Researcher: The target is a chemotaxis protein from Oscillatoriales: MPARSHQFTITALGAAALVIGCTNAKVSQCHKLIQGINHGVQAIADVELNRSTTALQIGTALDTTTKKLEKLPLKDEKLQAFRRRFVIVFTALSQAFSEIGEAMSLVEIAQPNQAGITTTHTAKTKVETTSKSIKKISKDADKLAAEINTYCQFSQD

The starting minibinder is: MKKYEFEFDKGDYEALEKAADYIDRRLKEADDVLDELKGKPGSSYPEDNPLEREKIEILEKLMKILLELVKEVLVSFREALRQWLRRLKKS

A model of the two together, with the target as the first chain:
């Protein structure tokens, strides 16, 4: 009756491979998401500081990071949801930093006359308002990172 | 199948540790630039145009705000990165 034992052996090996694959896939996908976010943070940290274009360059780095995150091969439903939420965070930061960069550009080109000073004060108010938004978004990013840590730690049980 | 090449080995930990160290250096550089801006007020007036002086002073203030925001964002992610490193090392 050798055909029965071959068939049983094949089935048992298939089931074991599936269980191992699911556990490794979650851990590897956690790694991919964390590294993708880290590469985006490094791109922000790489931007030249103390330049009039610093804020615009940060916005561009965040947009590039968003595109890279969308391409990660994530199959885990929770990790896909975390990715979507980080994309929202990075998009909001990108828009906020770009608004600051545009406002600072207006200050740079403003003429040293009354109309230019009015424009400069309007831009200053815009930067101050937008900076509050960035601080809120940064707090949202902290909470999201903590949720990812909890979920990915769960995979290590 | 390629198992992602992201298994928990020395290379993965070293890359994340180097990223945290790099962010620390950039935060220190941002602090140095902020200190320089604070210690160098608009006491050096290049010209007699008070509107140009006011514009320059506002732009310097906006640069300080921007650098503080960059610090805020980098600090947030440094804290996240350190938590992720602890999780990965425990696994």
């Amino acid at each position: 009756m050798p055909a029965r034992s071959h068939q049983f052996t094949i089935t048992a090996l298939g089931a074991a491979a599936l269980v191992i694959g699911c556990t490794n896939a979650k851990v590897s996908q956690c790694h991919k998401l964390i590294q993708g976010i880290n590469h985006g943070v490094q791109a922000i940290a790489d931007v030249e500081l103390n330049r009039s274009t610093t804020a615009l360059q940060i916005g561009t780095a965040l947009d590039t990071t968003t595109k890279k995150l969308e391409k990660l091969p994530l199959k885990d439903e929770k990790l896909q949801a975390f990715r979507r939420r980080f994309v929202i965070v990075f998009t909001a930061l990108s828009q906020a930093f770009s608004e600051i960069g545009e406002a600072m550009s207006l200050v740079e080109i403003a003429q040293p006359n009354q109309a230019g000073i009015t424009t400069t004060h309007t831009a200053k108010t815009k930067v101050e308002t937008t900076s509050k938004s960035i601080k809120k978004i940064s707090k949202d990013a902290d909470k999201l990172a903590a949720e990812i840590n909890t979920y990915c730690q769960f995979s290590q049980d | 199948m390629k198992k992602y090449e992201f298994e928990f080995d020395k290379g993965d930990y070293e890359a994340l540790e180097k990223a945290a160290d790099y962010i620390d250096r950039r935060l220190k550089e941002a602090d140095d630039v902020l200190d320089e801006l604070k210690g160098k007020p608009g006491s050096s007036y290049p010209e007699d145009n008070p509107l140009e002086r006011e514009k320059i002073e506002i732009l310097e203030k906006l640069m300080k705000i921007l650098l503080e925001l960059v610090k805020e964002v980098l600090v947030s992610f440094r804290e996240a990165l350190r938590q992720w490193l602890r999780r990965l090392k425990k696994s």

Modeller: Every structure and binding effect discussed here is a computational prediction, not a measurement.

Researcher: Good or bad for binding: F6P+K55Y+L74F in the binder?

Modeller: Bad, by prediction. The binder sits differently. Its K55 hydrogen-bonds to the target backbone at E108 and A110, whereas Y55 bonds at N113. Binder position 74 leaves target I44 and A45 for a patch including I58 and F97.

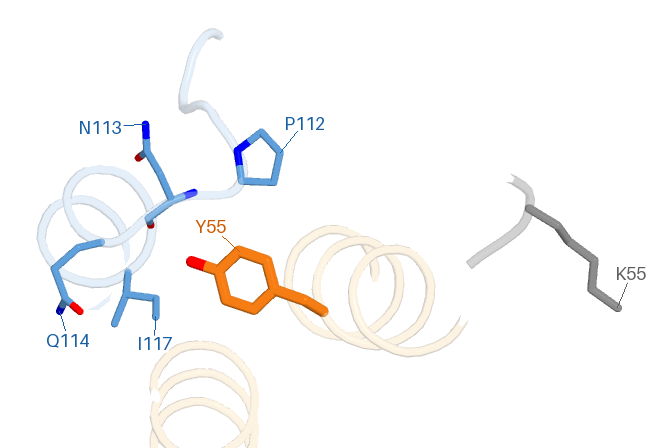
K55Y near target P112, N113 and I117 (blue), with the old side chain (gray) overlaid on the pose of the new (orange). The close-ups each come from a single predicted structure, whose polar contacts are dashed; only those that persist from model to model count as bonds in the text.

Researcher: Is L74R+W84Y deleterious to binding?

Modeller: Yes, severely so in the prediction, with no reliable placement. Arginine brings charge to a leucine contact with target I44 and A45, while tyrosine shrinks the ring against target I34 and I37. Either could be responsible.

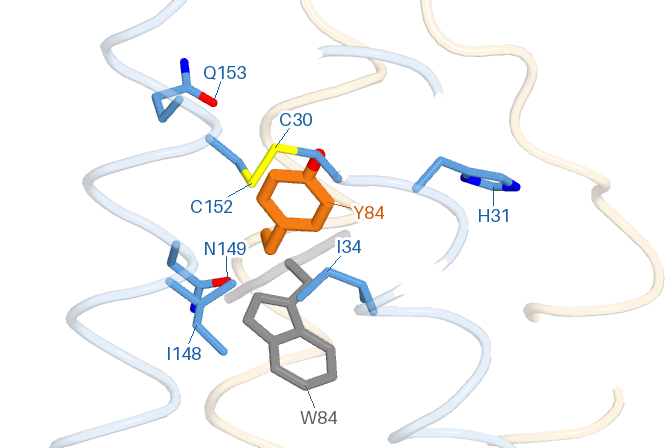
W84Y near target H31, I34 and N149.

Researcher: Does L37H+E54W+F77Y weaken or strengthen binding?

Modeller: It weakens predicted binding. Binder H37 gains a hydrogen bond to target N50, but W54 loses one to target H121. Binder Y77 gives up target I37, F86, F90 and A141, perhaps because that nonpolar pocket disfavors a hydroxyl.

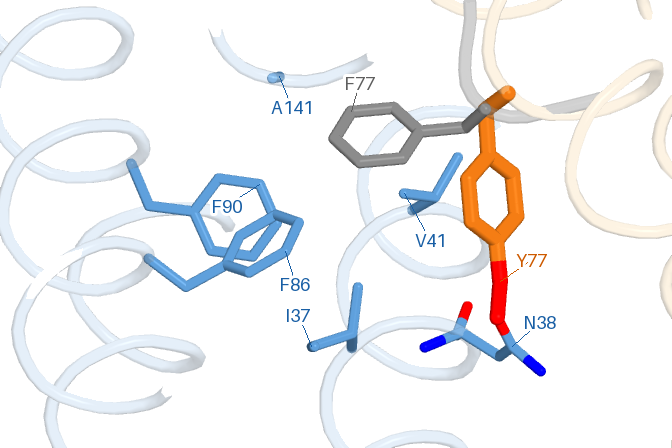
F77Y near target V41, F86 and F90.

Researcher: Characterise the binding outcome of E54V+M63N+L88N.

Modeller: Impaired binding is predicted. Binder V54 cannot hydrogen-bond to target H121. Binder N63 bonds to target N50 but surrenders methionine's packing against target R51 and M104, probably a poor exchange.

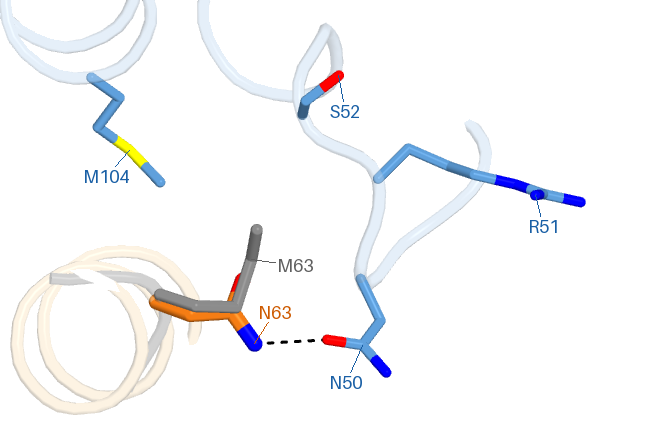
M63N near target N50, R51 and M104.

Researcher: With Y4E+V73I, does the binder hold on any differently?

Modeller: Not really; the computed hold is about the same. Binder position 4 makes no lasting contact either way, and isoleucine preserves valine's nonpolar contact with target F97. The starting design remains our template, the best so far.

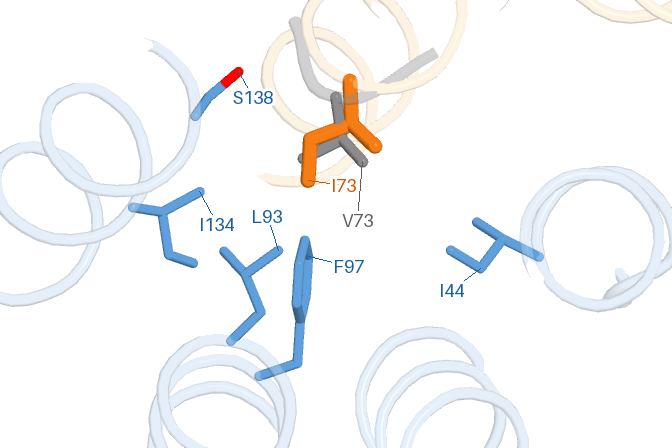
V73I near target L93 and F97.

Researcher: Good or bad for binding: Y4V+L51M+V70S?

Modeller: Very bad, with no dependable complex predicted. Binder V70 lightly brushes target L49, I58 and F97, so serine may be too polar there. Binder L51's packing around target P112 could also be disturbed.

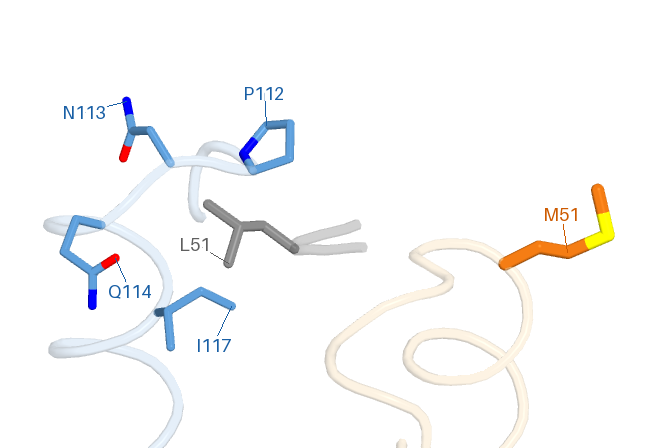
L51M overlaid on the template's pose, near target P112, N113 and I117.

Researcher: Is R26M+L51A+I65M deleterious to binding?

Modeller: Yes, it is predicted to be, and the binder shifts. Methionine cannot reproduce binder R26's hydrogen bonds to the target backbone at A45 and V47. The shorter binder A51 also loses target N113.

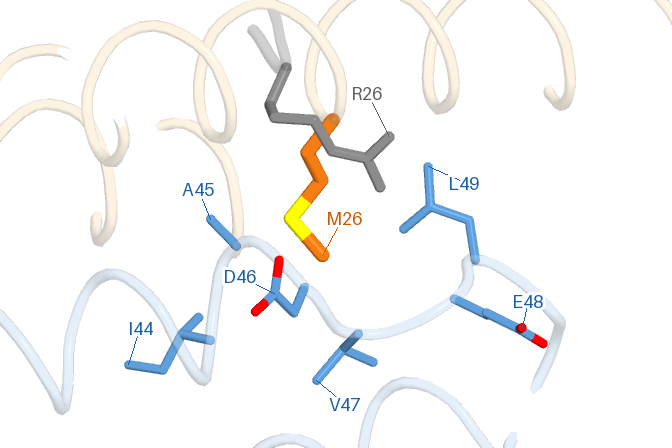
R26M near target A45, V47 and L49.

Researcher: Does F6R+L51E+W84T weaken or strengthen binding?

Modeller: Neither; modelled binding is roughly steady. Binder E51 keeps leucine's contacts with target P112, N113 and I117. Binder T84 covers less than tryptophan but retains target I34 and a hydrogen bond to target N149, which may suffice.

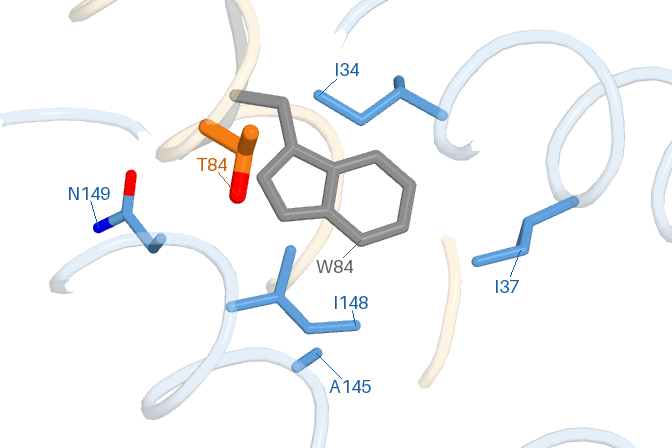
W84T near target I34, A145 and N149.

Researcher: Characterise the binding outcome of A30L+L74D.

Modeller: Predicted binding is impaired. Binder position 30 only grazes target L49 either way. Binder D74 leaves target I44 and A45 for V41, and putting a carboxylate against that nonpolar surface is probably costly.

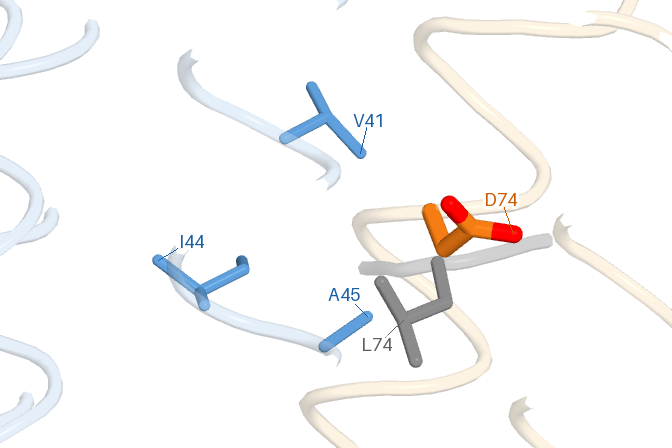
L74D near target V41, I44 and A45.

Researcher: Does L37A+E52Q+L62R change the binder's hold?

Modeller: Yes, it is expected to lose hold badly, and its placement becomes uncertain. Binder L62 nestles against target M104, K124 and V127. Arginine there would plausibly crowd a positive charge beside the lysine.

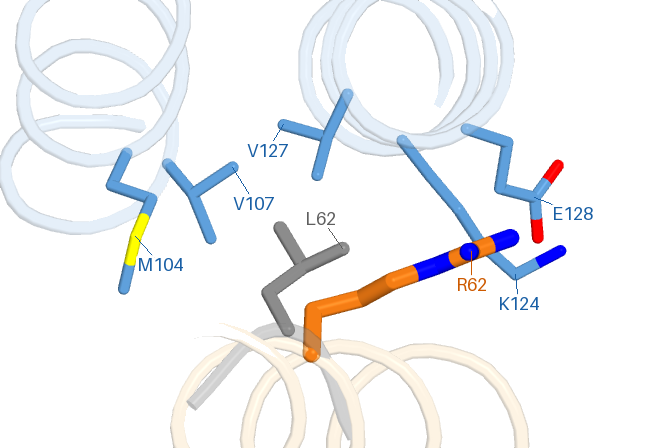
L62R overlaid on the template's pose, near target M104, K124 and V127.

Researcher: Good or bad for binding: E54Y+L62F?

Modeller: Very bad, as computed. Binder F62 keeps leucine's partners and adds target A123, but the binder shifts, possibly to accommodate the ring. Binder Y54 loses both the packing against target I117 and the hydrogen bond to target H121.

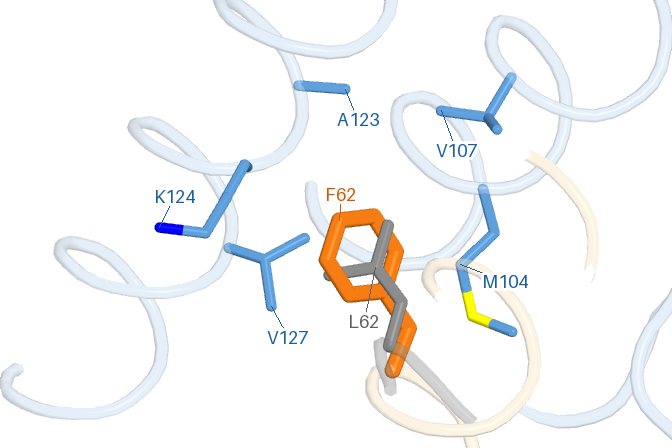
L62F near target M104, A123 and V127.

Researcher: Is I23T+L69V+R87A deleterious to binding?

Modeller: No, the prediction is about neutral. The smaller side chains loosen contact with target V41 and drop target K135, N149 and the Q153 hydrogen bond. Binder V70 settles against target I58 and F97, perhaps compensating.

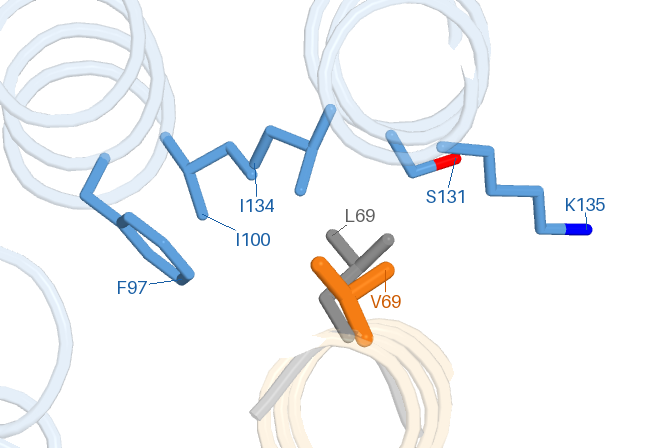
L69V near target F97, S131 and I134.

Researcher: Does F8L+L74P+L81F weaken or strengthen binding?

Modeller: It greatly weakens predicted binding, leaving no trustworthy contacts to read. Proline at 74 likely disrupts the binder's second helix, which carries most of the interface, though this variant doesn't isolate it.

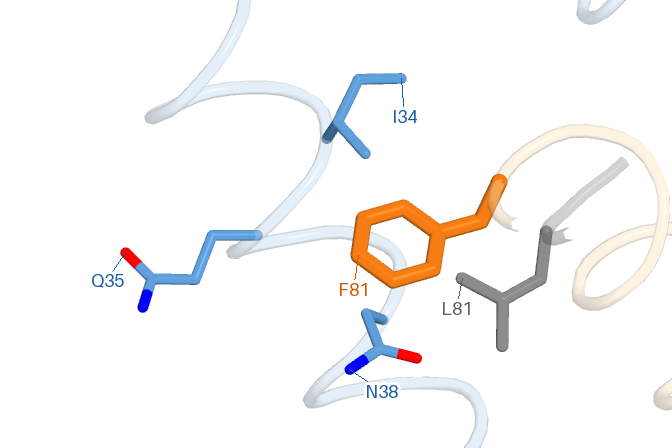
L81F near target I34, Q35 and N38.

Researcher: Characterise the binding outcome of F6Y+M63I+L74F.

Modeller: Modelled binding is impaired. Binder Y6 reaches target S28, but the branched I63 only skims target N50 and M104. Binder F74 keeps leucine's partners, yet nearby F77 loses target F86 and A141, possibly through crowding.

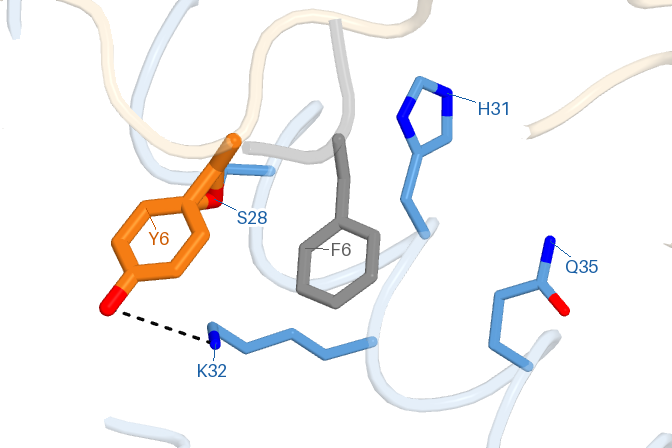
F6Y near target S28 and H31.

Researcher: With F8S+L69N+V70I, does the binder hold on any differently?

Modeller: Yes, it is predicted to hold better, and this becomes the template. Binder N69 still meets target F97 and I134 and adds a hydrogen bond to target S131. The larger binder I70 rests against target I58 and F97, which valine hardly reaches in the starting design. These gains may outweigh losing binder F8's contacts with target V27 and H31.

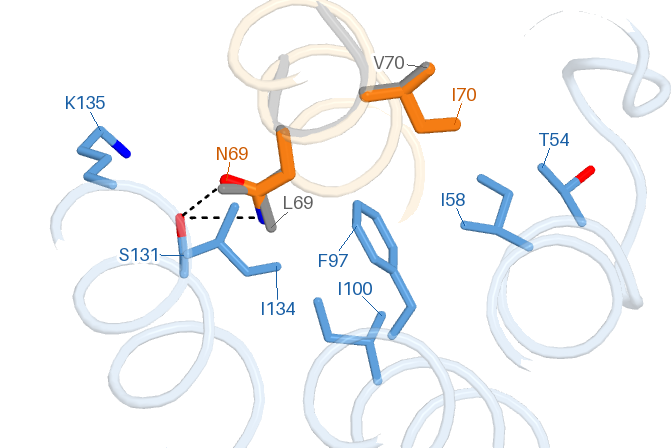
L69N+V70I near target I58, F97 and S131.

Researcher: Good or bad for binding: Y22N+R87Q on that template?

Modeller: Good, by prediction, so both swaps join the template. Binder N22 sheds tyrosine's packing but hydrogen-bonds to target Q42 as well as D46. Binder Q87 adds contact with target N149 and a hydrogen bond to target Q153. Amides seem to suit these polar patches, though neither swap can take sole credit.

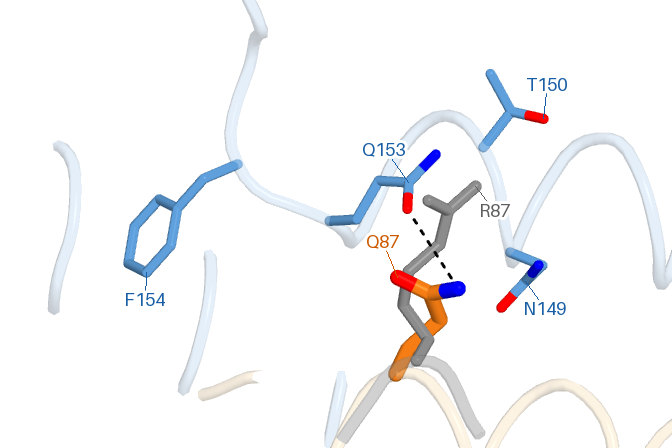
R87Q near target N149 and Q153.

Researcher: Is N22Y+L51D+W84S deleterious to binding?

Modeller: Yes, strongly so in the prediction. The restored binder Y22 finds no stable partner, forfeiting the bonds to target Q42 and D46. Binder S84 bonds to target N149 but abandons target I34, I37 and A145. Binder D51 keeps its neighbours, so the other swaps look likelier causes.

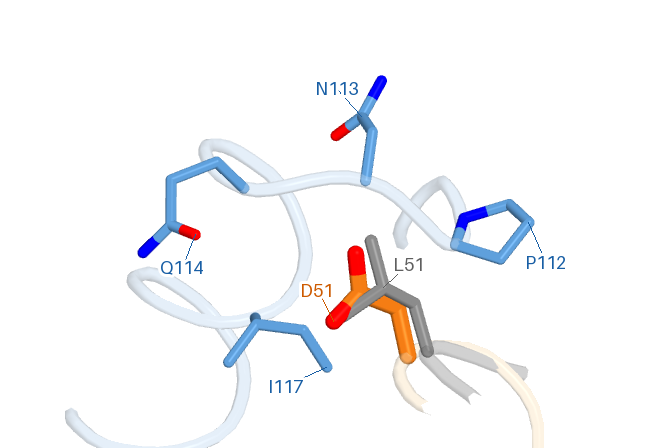
L51D near target P112, N113 and I117.

Researcher: Does L66F+E72D+W84V weaken or strengthen binding?

Modeller: It sharply weakens computed binding. Binder F66 adds target I58 and I100, and binder D72 forms a salt bridge with target K135. But binder V84 retains only target I34, and the binder's first helix loses hydrogen bonds to target H31, Q35 and Q42. Crowding at 66 or lost coverage at 84 could explain it.

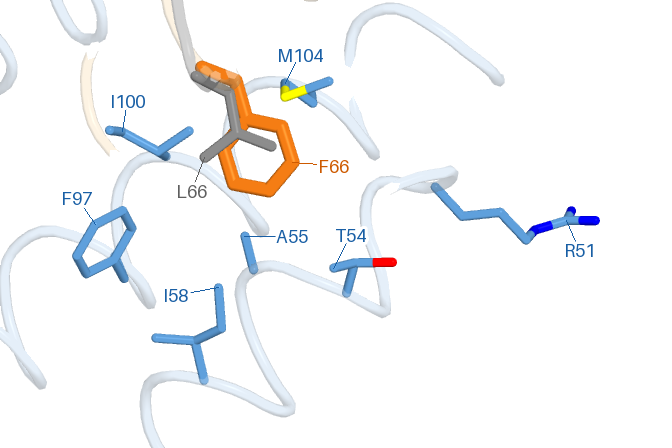
L66F near target I58, F97 and M104.

Researcher: Which design is best overall?

Modeller: The template carrying F8S+Y22N+L69N+V70I+R87Q, which has a confidently modelled interface and is predicted to bind far better than the start: MKKYEFESDKGDYEALEKAADNIDRRLKEADDVLDELKGKPGSSYPEDNPLEREKIEILEKLMKILLENIKEVLVSFREALRQWLRQLKKS

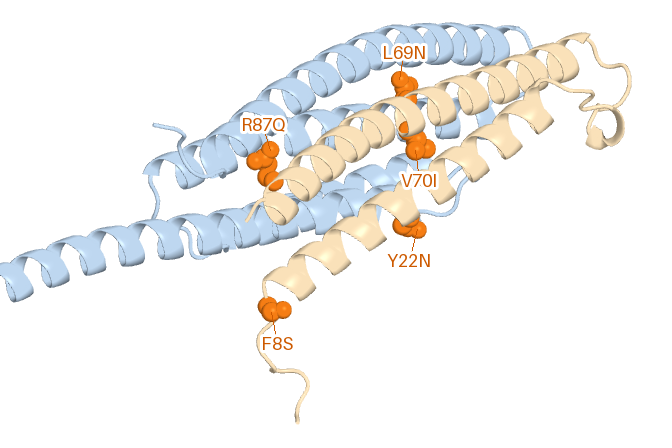
The final complex, with the target pale blue, the binder pale orange and the changed side chains as orange spheres.

Researcher: What does this target want from a binder?

Modeller: The predictions favor a helical face of well-fitted nonpolar side chains: binder L62, M63 and L66 around target M104, binder I70 against target I58 and F97, binder L74 beside target A45, and binder F77 against target F86 and F90.

Around that face they favor hydrogen-bonding side chains: binder N22 to target Q42 and D46, binder E54 to target H121, binder N69 to target S131, binder Q87 to target Q153, and binder R26 and K55 to the target backbone. Binder position 51 tolerates glutamate and 73 isoleucine. At 84, tryptophan or threonine combines packing with a hydrogen bond.

They disfavor variants with charge, proline or an aromatic ring at binder position 74, arginine or phenylalanine at 62, phenylalanine at 66, or a hydroxyl at 70 or 77. Because the swaps come in groups, each of these preferences is an inference.